# Tuning a nanobody against a bacterial YgiT-type zinc finger protein

The surface this nanobody covers combines an extended strand of the target with a neighbouring helical face, and it offers a mix of backbone groups, charged side chains and hydrophobic ones. The target is a bacterial YgiT-type zinc finger protein, possibly just one domain of it. All structures and binding effects here are computed, not measured.

Target sequence: MPKKTKSSKPAACGSCGGTDLVRRITTYPVMLTGDLEGRQIDVGRVALHQCRACGHMMPTPAGQAKVDRLVERGIELFRDLGGPRPPAGA

Starting nanobody: DVQLVESGGGVVQPGGSLRLSCVASGYTSGISIMGWYRQAPGKEREKVAHIDTDVLMIYADSAKGRFTISRDESKNTVYLQMNSLRPEDTAAYYCRADDSILRRSYWGQGTLVTVSS

Predicted complex (target, then binder):
């Protein structure tokens, strides 16, 4: 009987190698790139594992899917805001 | 049909903090987006922060890193935690809610924030 139990818990922190990982549902910040570099989108209620030693956050597969979907929406919203001021060529 | 009431404004020194609250009442079931805007004297109203039902949160560049929007669904309340306040944050702060079913936007009366140097 296959076990569906992969909660996507990693064996160790991808940043520091520590093994003291805690499952959380919390806000995951995403730094944008490209023409929106320097801007940040916060995605709330993301299922992830967080390293207690260094604080690094590793979304579960379901958490990452939410992040990917909402990053796409957030990029559209930034462009619709018009920003504080468009570049001179805008 | 929807009423928004802001609170938590006041006078604070630079570097201080304030927490704004906005309570929504009435027919709130269609509200999909809530956010904070501000208007300083002589300036246009600008968006500060926005949160939707999927808890997507976006901040204006001027608020990034200092302000945090959050929502308490059990109380139909949205908050704006403002840290590291600066004199240029002085403004009337307004709560906005958007009903995606009715295609309507609602505004609160505003709460005044003054950051005096």
């Amino acid at each position: 009987m296959p076990k569906k139990t992969k909660s996507s818990k990693p064996a160790a922190c991808g940043s520091c190698g520590g093994t003291d990982l805690v499952r959380r549902i919390t806000t995951y910040p995403v730094m944008l790139t490209g023409d929106l570099e320097g801007r940040q989108i916060d995605v709330g209620r993301v299922a992830l594992h967080q390293c207690r030693a260094c604080g690094h956050m590793m979304p579960t597969p379901a958490g990452q899917a939410k992040v990917d979907r909402l990053v796409e929406r957030g990029i559209e919203l930034f462009r619709d805001l018009g920003g504080p001021r468009p570049p001179a060529g805008a | 049909d929807v009423q928004l009431v802001e609170s938590g404004g006041g006078v604070v020194q630079p570097g201080g903090s304030l927490r704004l609250s906005c309570v929504a009442s009435g027919y709130t079931s269609g509200i999909s987006i809530m956010g904070w805007y501000r208007q300083a004297p002589g300036k246009e109203r600008e968006k500060v922060a926005h949160i939707d039902t999927d808890v997507l949160m976006i901040y204006a560049d001027s608020a990034k890193g200092r302000f945090t929007i959050s929502r308490d669904e059990s109380k139909n309340t949205v908050y704006l935690q403002m840290n590291s306040l600066r004199p240029e944050d002085t403004a009337a702060y307004y709560c906005r809610a958007d009903d995606s079913i009715l295609r309507r936007s609602y505004w609160g009366q505003g709460t005044l924030v003054t950051v005096s140097s």

Numbering runs sequentially along each chain, with no antibody scheme. Mutations are always in the nanobody, and each trial is built on and compared with the current lead, meaning the best design so far. The first lead is the starting nanobody, which cannot be placed reliably on the target.

## 1. Val55Leu

Predicted affinity is much higher with Val55Leu, and this variant becomes the current lead. The complex now has a well-defined arrangement. Leu55, in CDR2, forms a backbone-to-backbone hydrogen bond with target Gly44 and rests against both that residue and Arg45. Leucine reaches farther than valine and may cover this loop better, though there is no reliable starting structure for comparison.

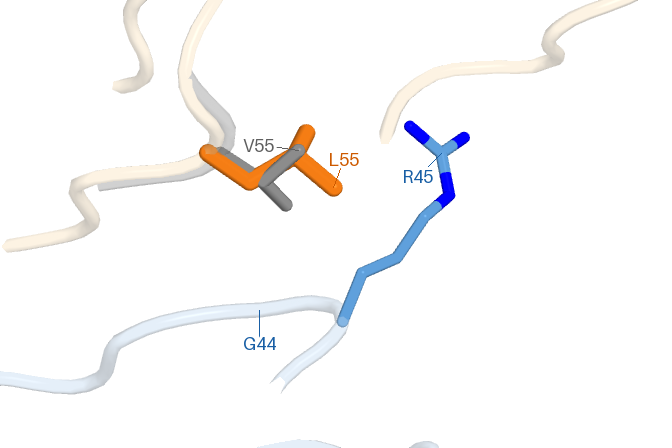
Val55Leu beside target Gly44 and Arg45, with the old side chain gray, the new one orange and target residues blue. Each close-up shows one of several predicted models, with close polar atoms joined by dashes; the discussion ignores those that don't recur across predictions.

## 2. Ser32Tyr + Asp54Glu + Leu55Gly

This combination is predicted to diminish binding sharply. Gly55 keeps the backbone bond to target Gly44 but loses leucine's packing. Glu54 reproduces the aspartate's contacts, and Tyr32 in CDR1 only grazes target Arg73. Elsewhere, binder His50 leaves target Leu77, while binder Tyr59 and Lys64 pick up target Asp42 and Gln40, respectively. The missing leucine side chain is a plausible cause, but it is not isolated here.

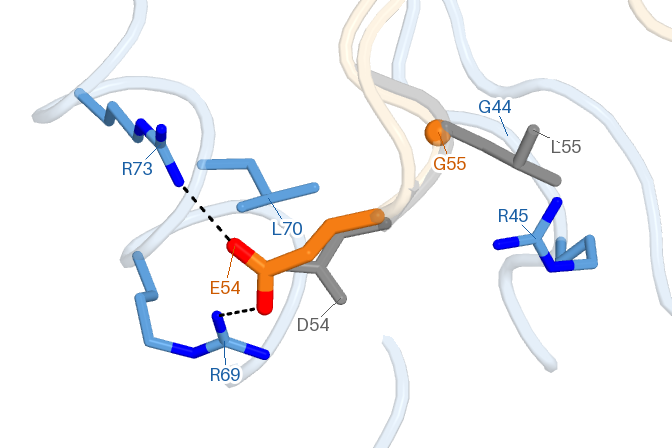
Asp54Glu and Leu55Gly with target Gly44, Arg45, Arg69, Leu70 and Arg73.

## 3. Leu56Gln

Leu56Gln gives far lower predicted affinity. In the current lead, this CDR2 leucine nestles against Leu70, Arg73 and Gly74 on the target's helix. With glutamine, the nanobody has no dependable placement. A polar amide is probably a poor substitute on a surface suited to nonpolar packing.

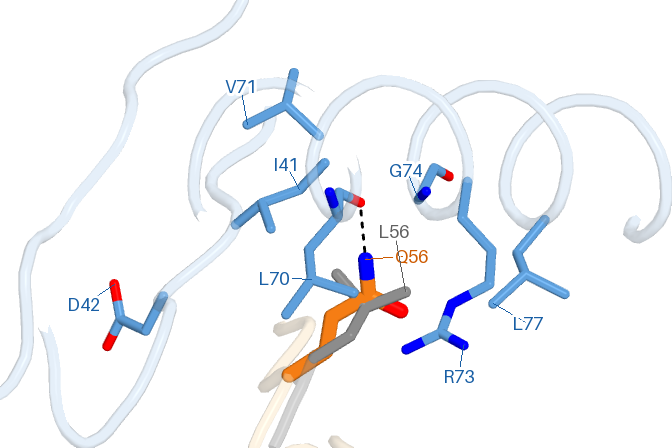
Leu56Gln among target residues including Leu70, Arg73 and Gly74.

## 4. Asp54Glu + Leu55Val

Together, Asp54Glu and Leu55Val are predicted to weaken binding greatly. Glu54 retains the aspartate's partners, Val55 still contacts target Gly44 and Arg45, and binder Ile58 even gains target Gly74. These contacts do not explain the drop. It does agree with trial 1, where valine at 55 fares much worse than leucine.

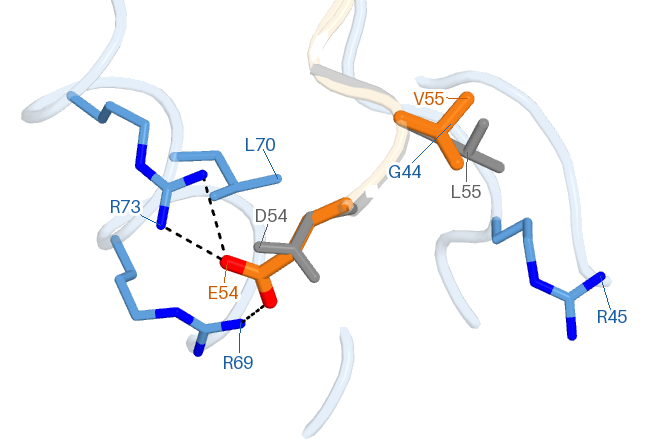
Asp54Glu and Leu55Val near target Gly44, Arg45, Arg69, Leu70 and Arg73.

## 5. His50Phe

With His50Phe, predicted affinity is lower. The CDR2 histidine lies against target Leu77, whereas phenylalanine meets Leu81. Binder Lys47 gains a hydrogen bond to the backbone of target Phe78, binder Tyr59 pairs its backbone with target Gln40, and binder Ile58 reaches target Gly74.

However, binder Asp54 loses its links to target Lys66 and Arg69, and binder Asp61 its salt bridge to target Arg39. The larger ring seems to shift the nanobody at the expense of charge pairing.

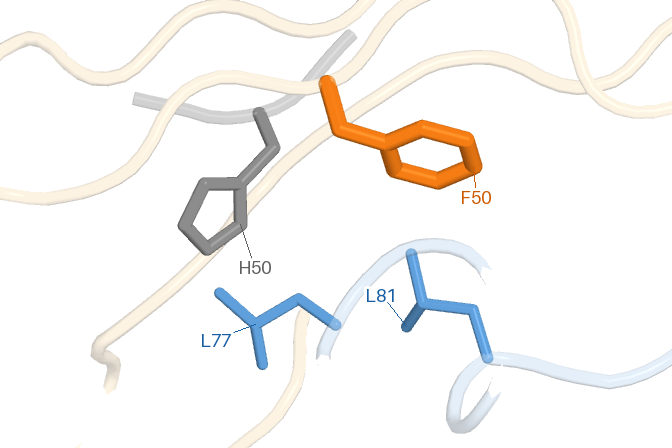
His50Phe alongside target Leu77 and Leu81.

## 6. Asp54Met

A large fall in predicted affinity follows Asp54Met. The CDR2 aspartate forms salt bridges with target Arg69 and Arg73, touches Leu70 and hydrogen-bonds through its backbone to Lys66. Methionine preserves the Leu70 and Lys66 contacts but cannot pair with the arginines, and a new contact between binder Lys64 and target Gln40 does not compensate. The negative charge appears to be what matters.

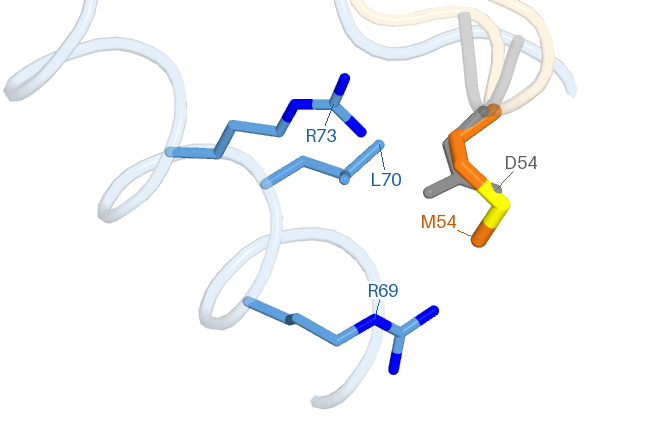
Asp54Met facing target Arg69, Leu70 and Arg73.

## 7. Asp52Gly

Asp52Gly is predicted to diminish binding severely. The salt bridge from this CDR2 position to target Arg73 disappears, and glycine makes no lasting contact. Binder Asp54 also loses target Arg69, although binder Ile58 gains target Gly74. Asp52 may therefore both offset the target's positive charge and help position the neighbouring acid.

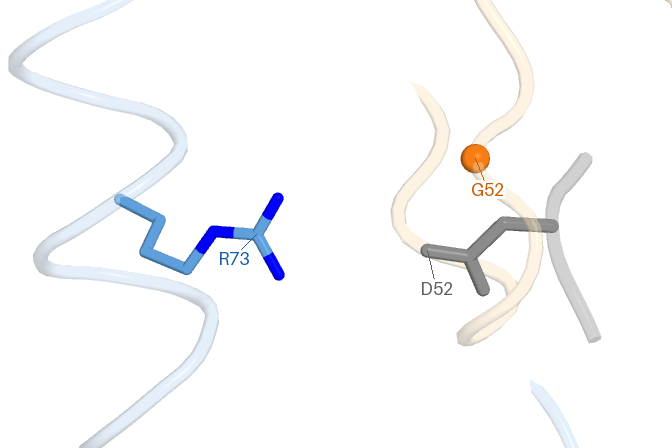
Asp52Gly next to target Arg73.

## 8. Leu55Phe + Met57Gln

Predicted affinity is lower for this pair. Phe55 keeps leucine's contacts with target Gly44 and Arg45. Gln57, also in CDR2, lies against target Asp42 and bonds to it backbone to backbone, just as methionine does. With the partners unchanged, the contacts offer no explanation, and neither mutation can be singled out.

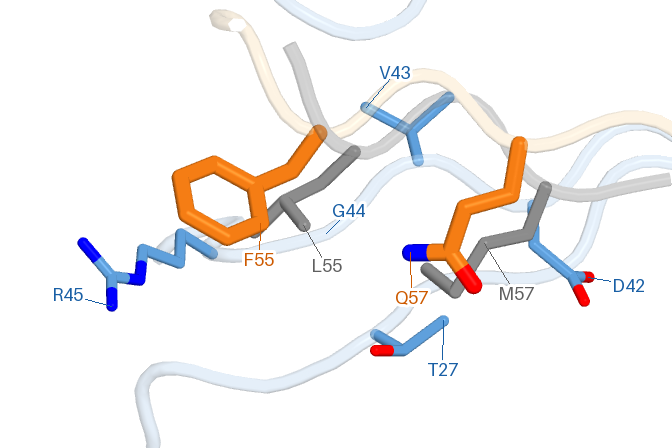
Leu55Phe and Met57Gln with target Thr27, Asp42, Val43, Gly44 and Arg45.

## 9. Asp54Tyr + Leu55Tyr + Ile58Trp

These mutations are predicted to reduce binding drastically, and no reliable complex emerges. They remove the acid facing target Arg69 and Arg73, the leucine on target Gly44 and Arg45, and the CDR2 isoleucine that sits against target Ile41, Leu77 and Phe78. Lost charge and crowding by the aromatic rings could both contribute.

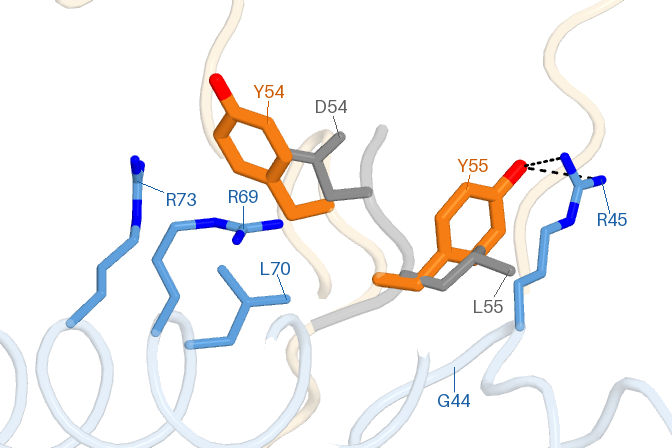
Leu55Tyr and Asp54Tyr near target Gly44, Arg45, Arg69, Leu70 and Arg73.

## 10. Asp54Glu + Ile58Leu

Asp54Glu + Ile58Leu is predicted to boost binding, and both mutations enter the current lead. Glu54 maintains the contacts with target Lys66, Arg69, Leu70 and Arg73. Leu58 holds on to target Leu77 and Phe78 but trades Ile41 on the strand for Gly74 on the helix.

Leucine's branching may suit that helical face, though neither mutation is tested alone. Glu54 is evidently acceptable here, which points to its companion mutations as the likelier problem in trials 2 and 4.

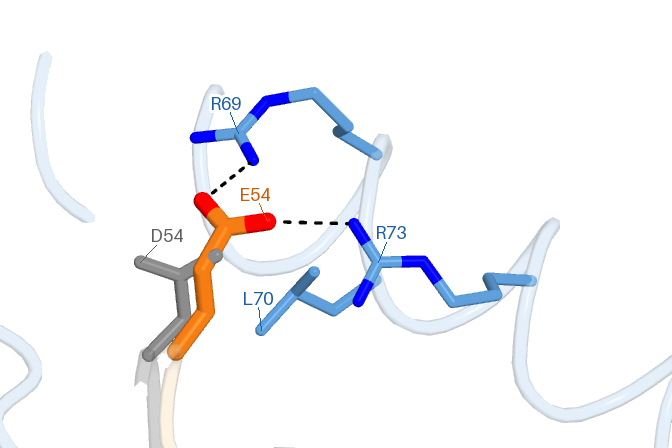
Asp54Glu with target Arg69, Leu70 and Arg73.

## 11. Asp52Ser + Leu55Pro + Tyr59Trp

Predicted affinity is far lower with this set, and the nanobody's position becomes uncertain. Serine cannot replace the salt bridge to target Arg73. Proline lacks an amide hydrogen and restricts the backbone, which could disturb pairing with target Gly44. Tryptophan adds bulk where Tyr59, in CDR2, only brushes target Asp42 and Phe78. The individual effects cannot be separated.

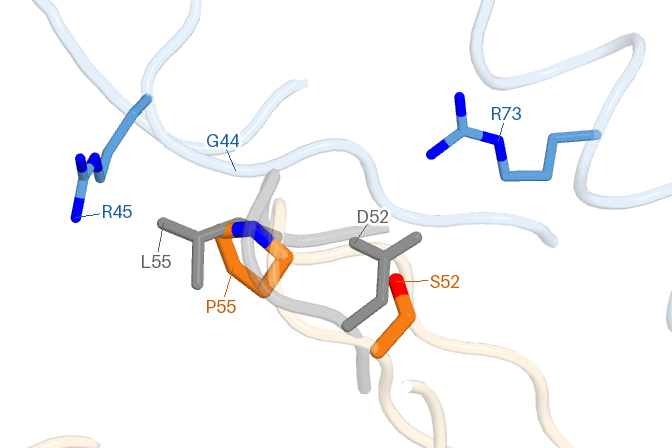
Leu55Pro and Asp52Ser beside target Gly44, Arg45 and Arg73.

## 12. Tyr59Pro

On its own, Tyr59Pro is predicted to diminish binding greatly, leaving no trustworthy binding arrangement. Tyrosine's faint contacts with target Asp42 and Phe78 hardly account for so large a loss. More likely, proline distorts the backbone just beyond binder Met57 and Leu58, which both engage the target.

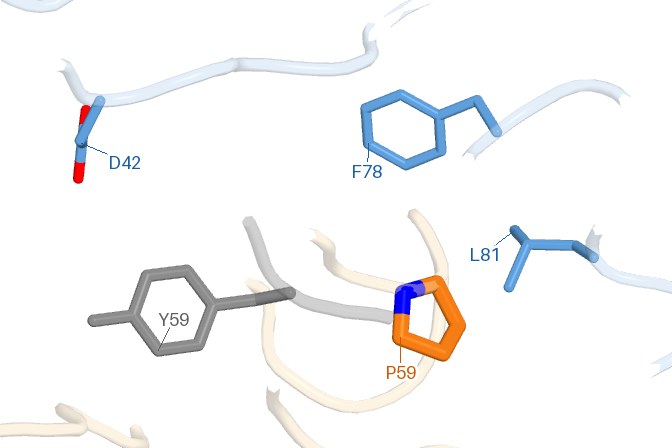
Tyr59Pro, overlaid on the earlier design's pose, with target Asp42, Phe78 and Leu81.

## 13. Gly30His + Ser32Asn + Leu102Phe

Predicted affinity is essentially unchanged, so the current lead stays. Positions 30 and 32 in CDR1 and 102 in CDR3 make no persistent target contact before or after mutation. That fits a binding mode in which CDR2 does most of the work.

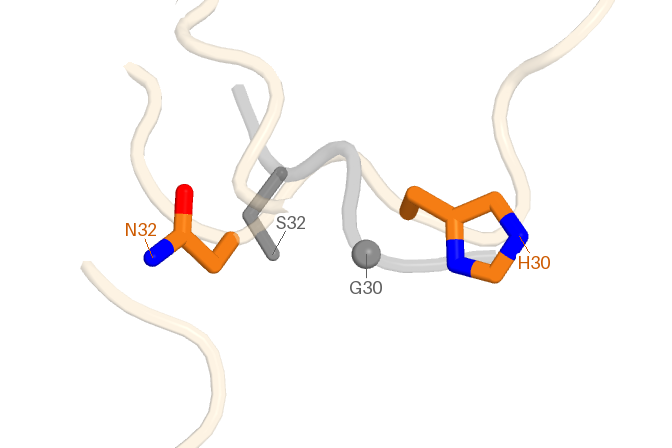
Gly30His and Ser32Asn, with no target residue close enough to be drawn.

## 14. Leu56Ile

Leu56Ile lowers predicted affinity steeply. Leucine's fit against target Leu70, Arg73 and Gly74 gives way to a complex that cannot be modelled with confidence. Isoleucine has the same size and similar hydrophobicity but branches closer to the backbone, so this site appears to select for shape as well as nonpolar character.

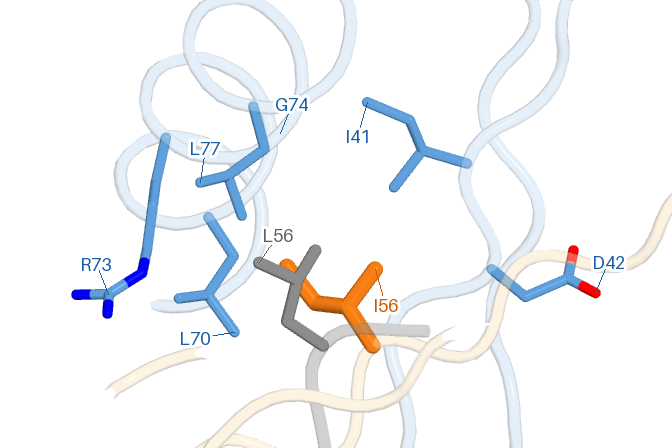
Leu56Ile amid target residues including Leu70, Arg73, Gly74 and Leu77.

## 15. Leu56Arg

Much weaker binding is predicted for Leu56Arg, again without a dependable placement. Arginine would bring a long, positively charged side chain to the site formed by target Leu70, Arg73 and Gly74. Poor fit and repulsion from the target's arginines are both plausible.

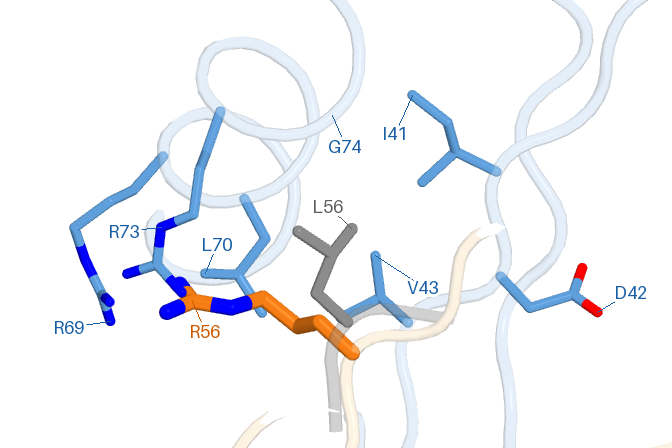
Leu56Arg, overlaid on the earlier design's pose, near target Arg69, Leu70, Arg73 and Gly74.

## 16. Ser32Asn + Thr53Pro + Tyr59Leu

Predicted affinity is higher with this combination, which becomes the current lead. Positions 32 and 53 have no sustained target contact either way. Leu59 skims target Phe78 and gives up tyrosine's light touch on Asp42, while binder Asp61 loses its packing against target Arg39 but keeps the salt bridge.

The contacts do not explain the gain. Pro53 might stiffen CDR2 in a useful shape, but no variant isolates it.

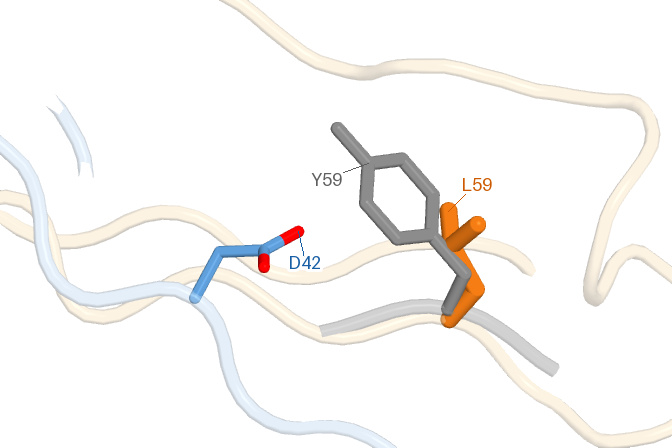
Tyr59Leu near target Asp42.

## 17. Asp52Ala + Met57Glu + Leu58Gly

This trio is predicted to diminish binding heavily, and no convincing complex forms. Ala52 removes an acid paired with target Arg73, Glu57 would put a negative charge beside target Asp42, and Gly58 strips away the side chain covering target Gly74, Leu77 and Phe78. Any of these could contribute.

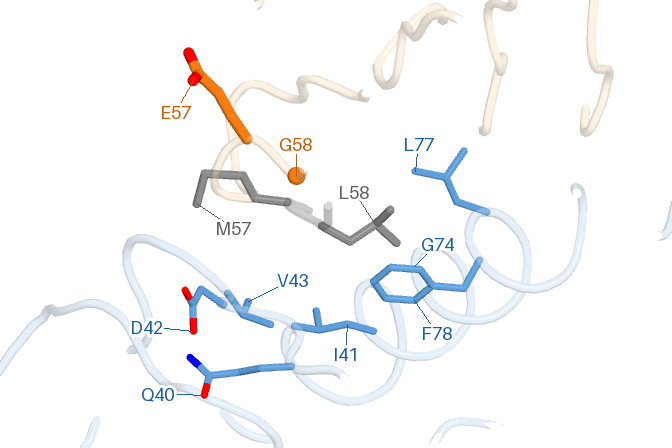
Leu58Gly and Met57Glu with target residues including Asp42, Gly74, Leu77 and Phe78.

## The resulting design and what the predictions favor

The best design overall comes from trial 16 and carries Ser32Asn + Thr53Pro + Asp54Glu + Val55Leu + Ile58Leu + Tyr59Leu. Its interface is modelled with confidence, and its predicted affinity is far higher than that of the starting nanobody.

Final sequence: DVQLVESGGGVVQPGGSLRLSCVASGYTSGINIMGWYRQAPGKEREKVAHIDPELLMLLADSAKGRFTISRDESKNTVYLQMNSLRPEDTAAYYCRADDSILRRSYWGQGTLVTVSS

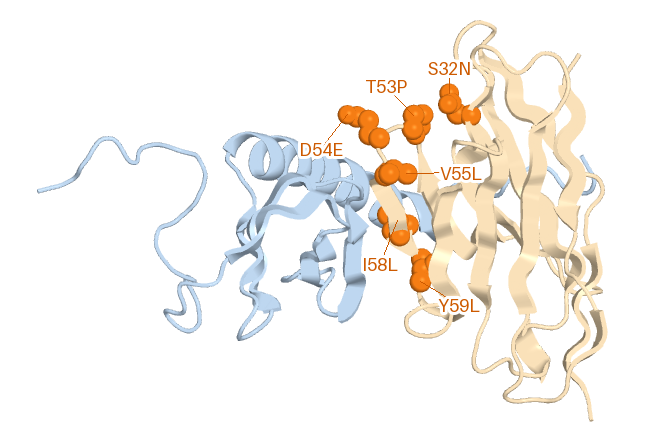
The whole final complex, with the target pale blue, the binder pale orange and side chains that differ from the start shown as orange spheres.

The predictions favor a CDR2 that engages the target's strand and helix together. On the strand side, the backbones of binder Met57 and Leu55 pair with target Asp42 and Gly44, and leucine is the best side chain tried at 55. Nearby, framework Asp61 forms a salt bridge with target Arg39, and framework Lys64 bonds to the backbone of target Gly38.

On the helix, target Arg69 and Arg73 call for acids: aspartate at binder position 52, and aspartate or glutamate at 54. The nonpolar surface running from target Leu70 through Gly74 to Phe78 suits leucine at 56 and a branched aliphatic residue at 58, where leucine is carried forward together with Glu54. Binder His50 and Lys47 extend the coverage to target Leu77 and Leu81, respectively.

The predictions argue against removing either CDR2 acid, shrinking Leu55, or placing phenylalanine at 50 or proline at 59. Leu56 is best left alone, since even its isomer isoleucine is predicted to cost much of the binding.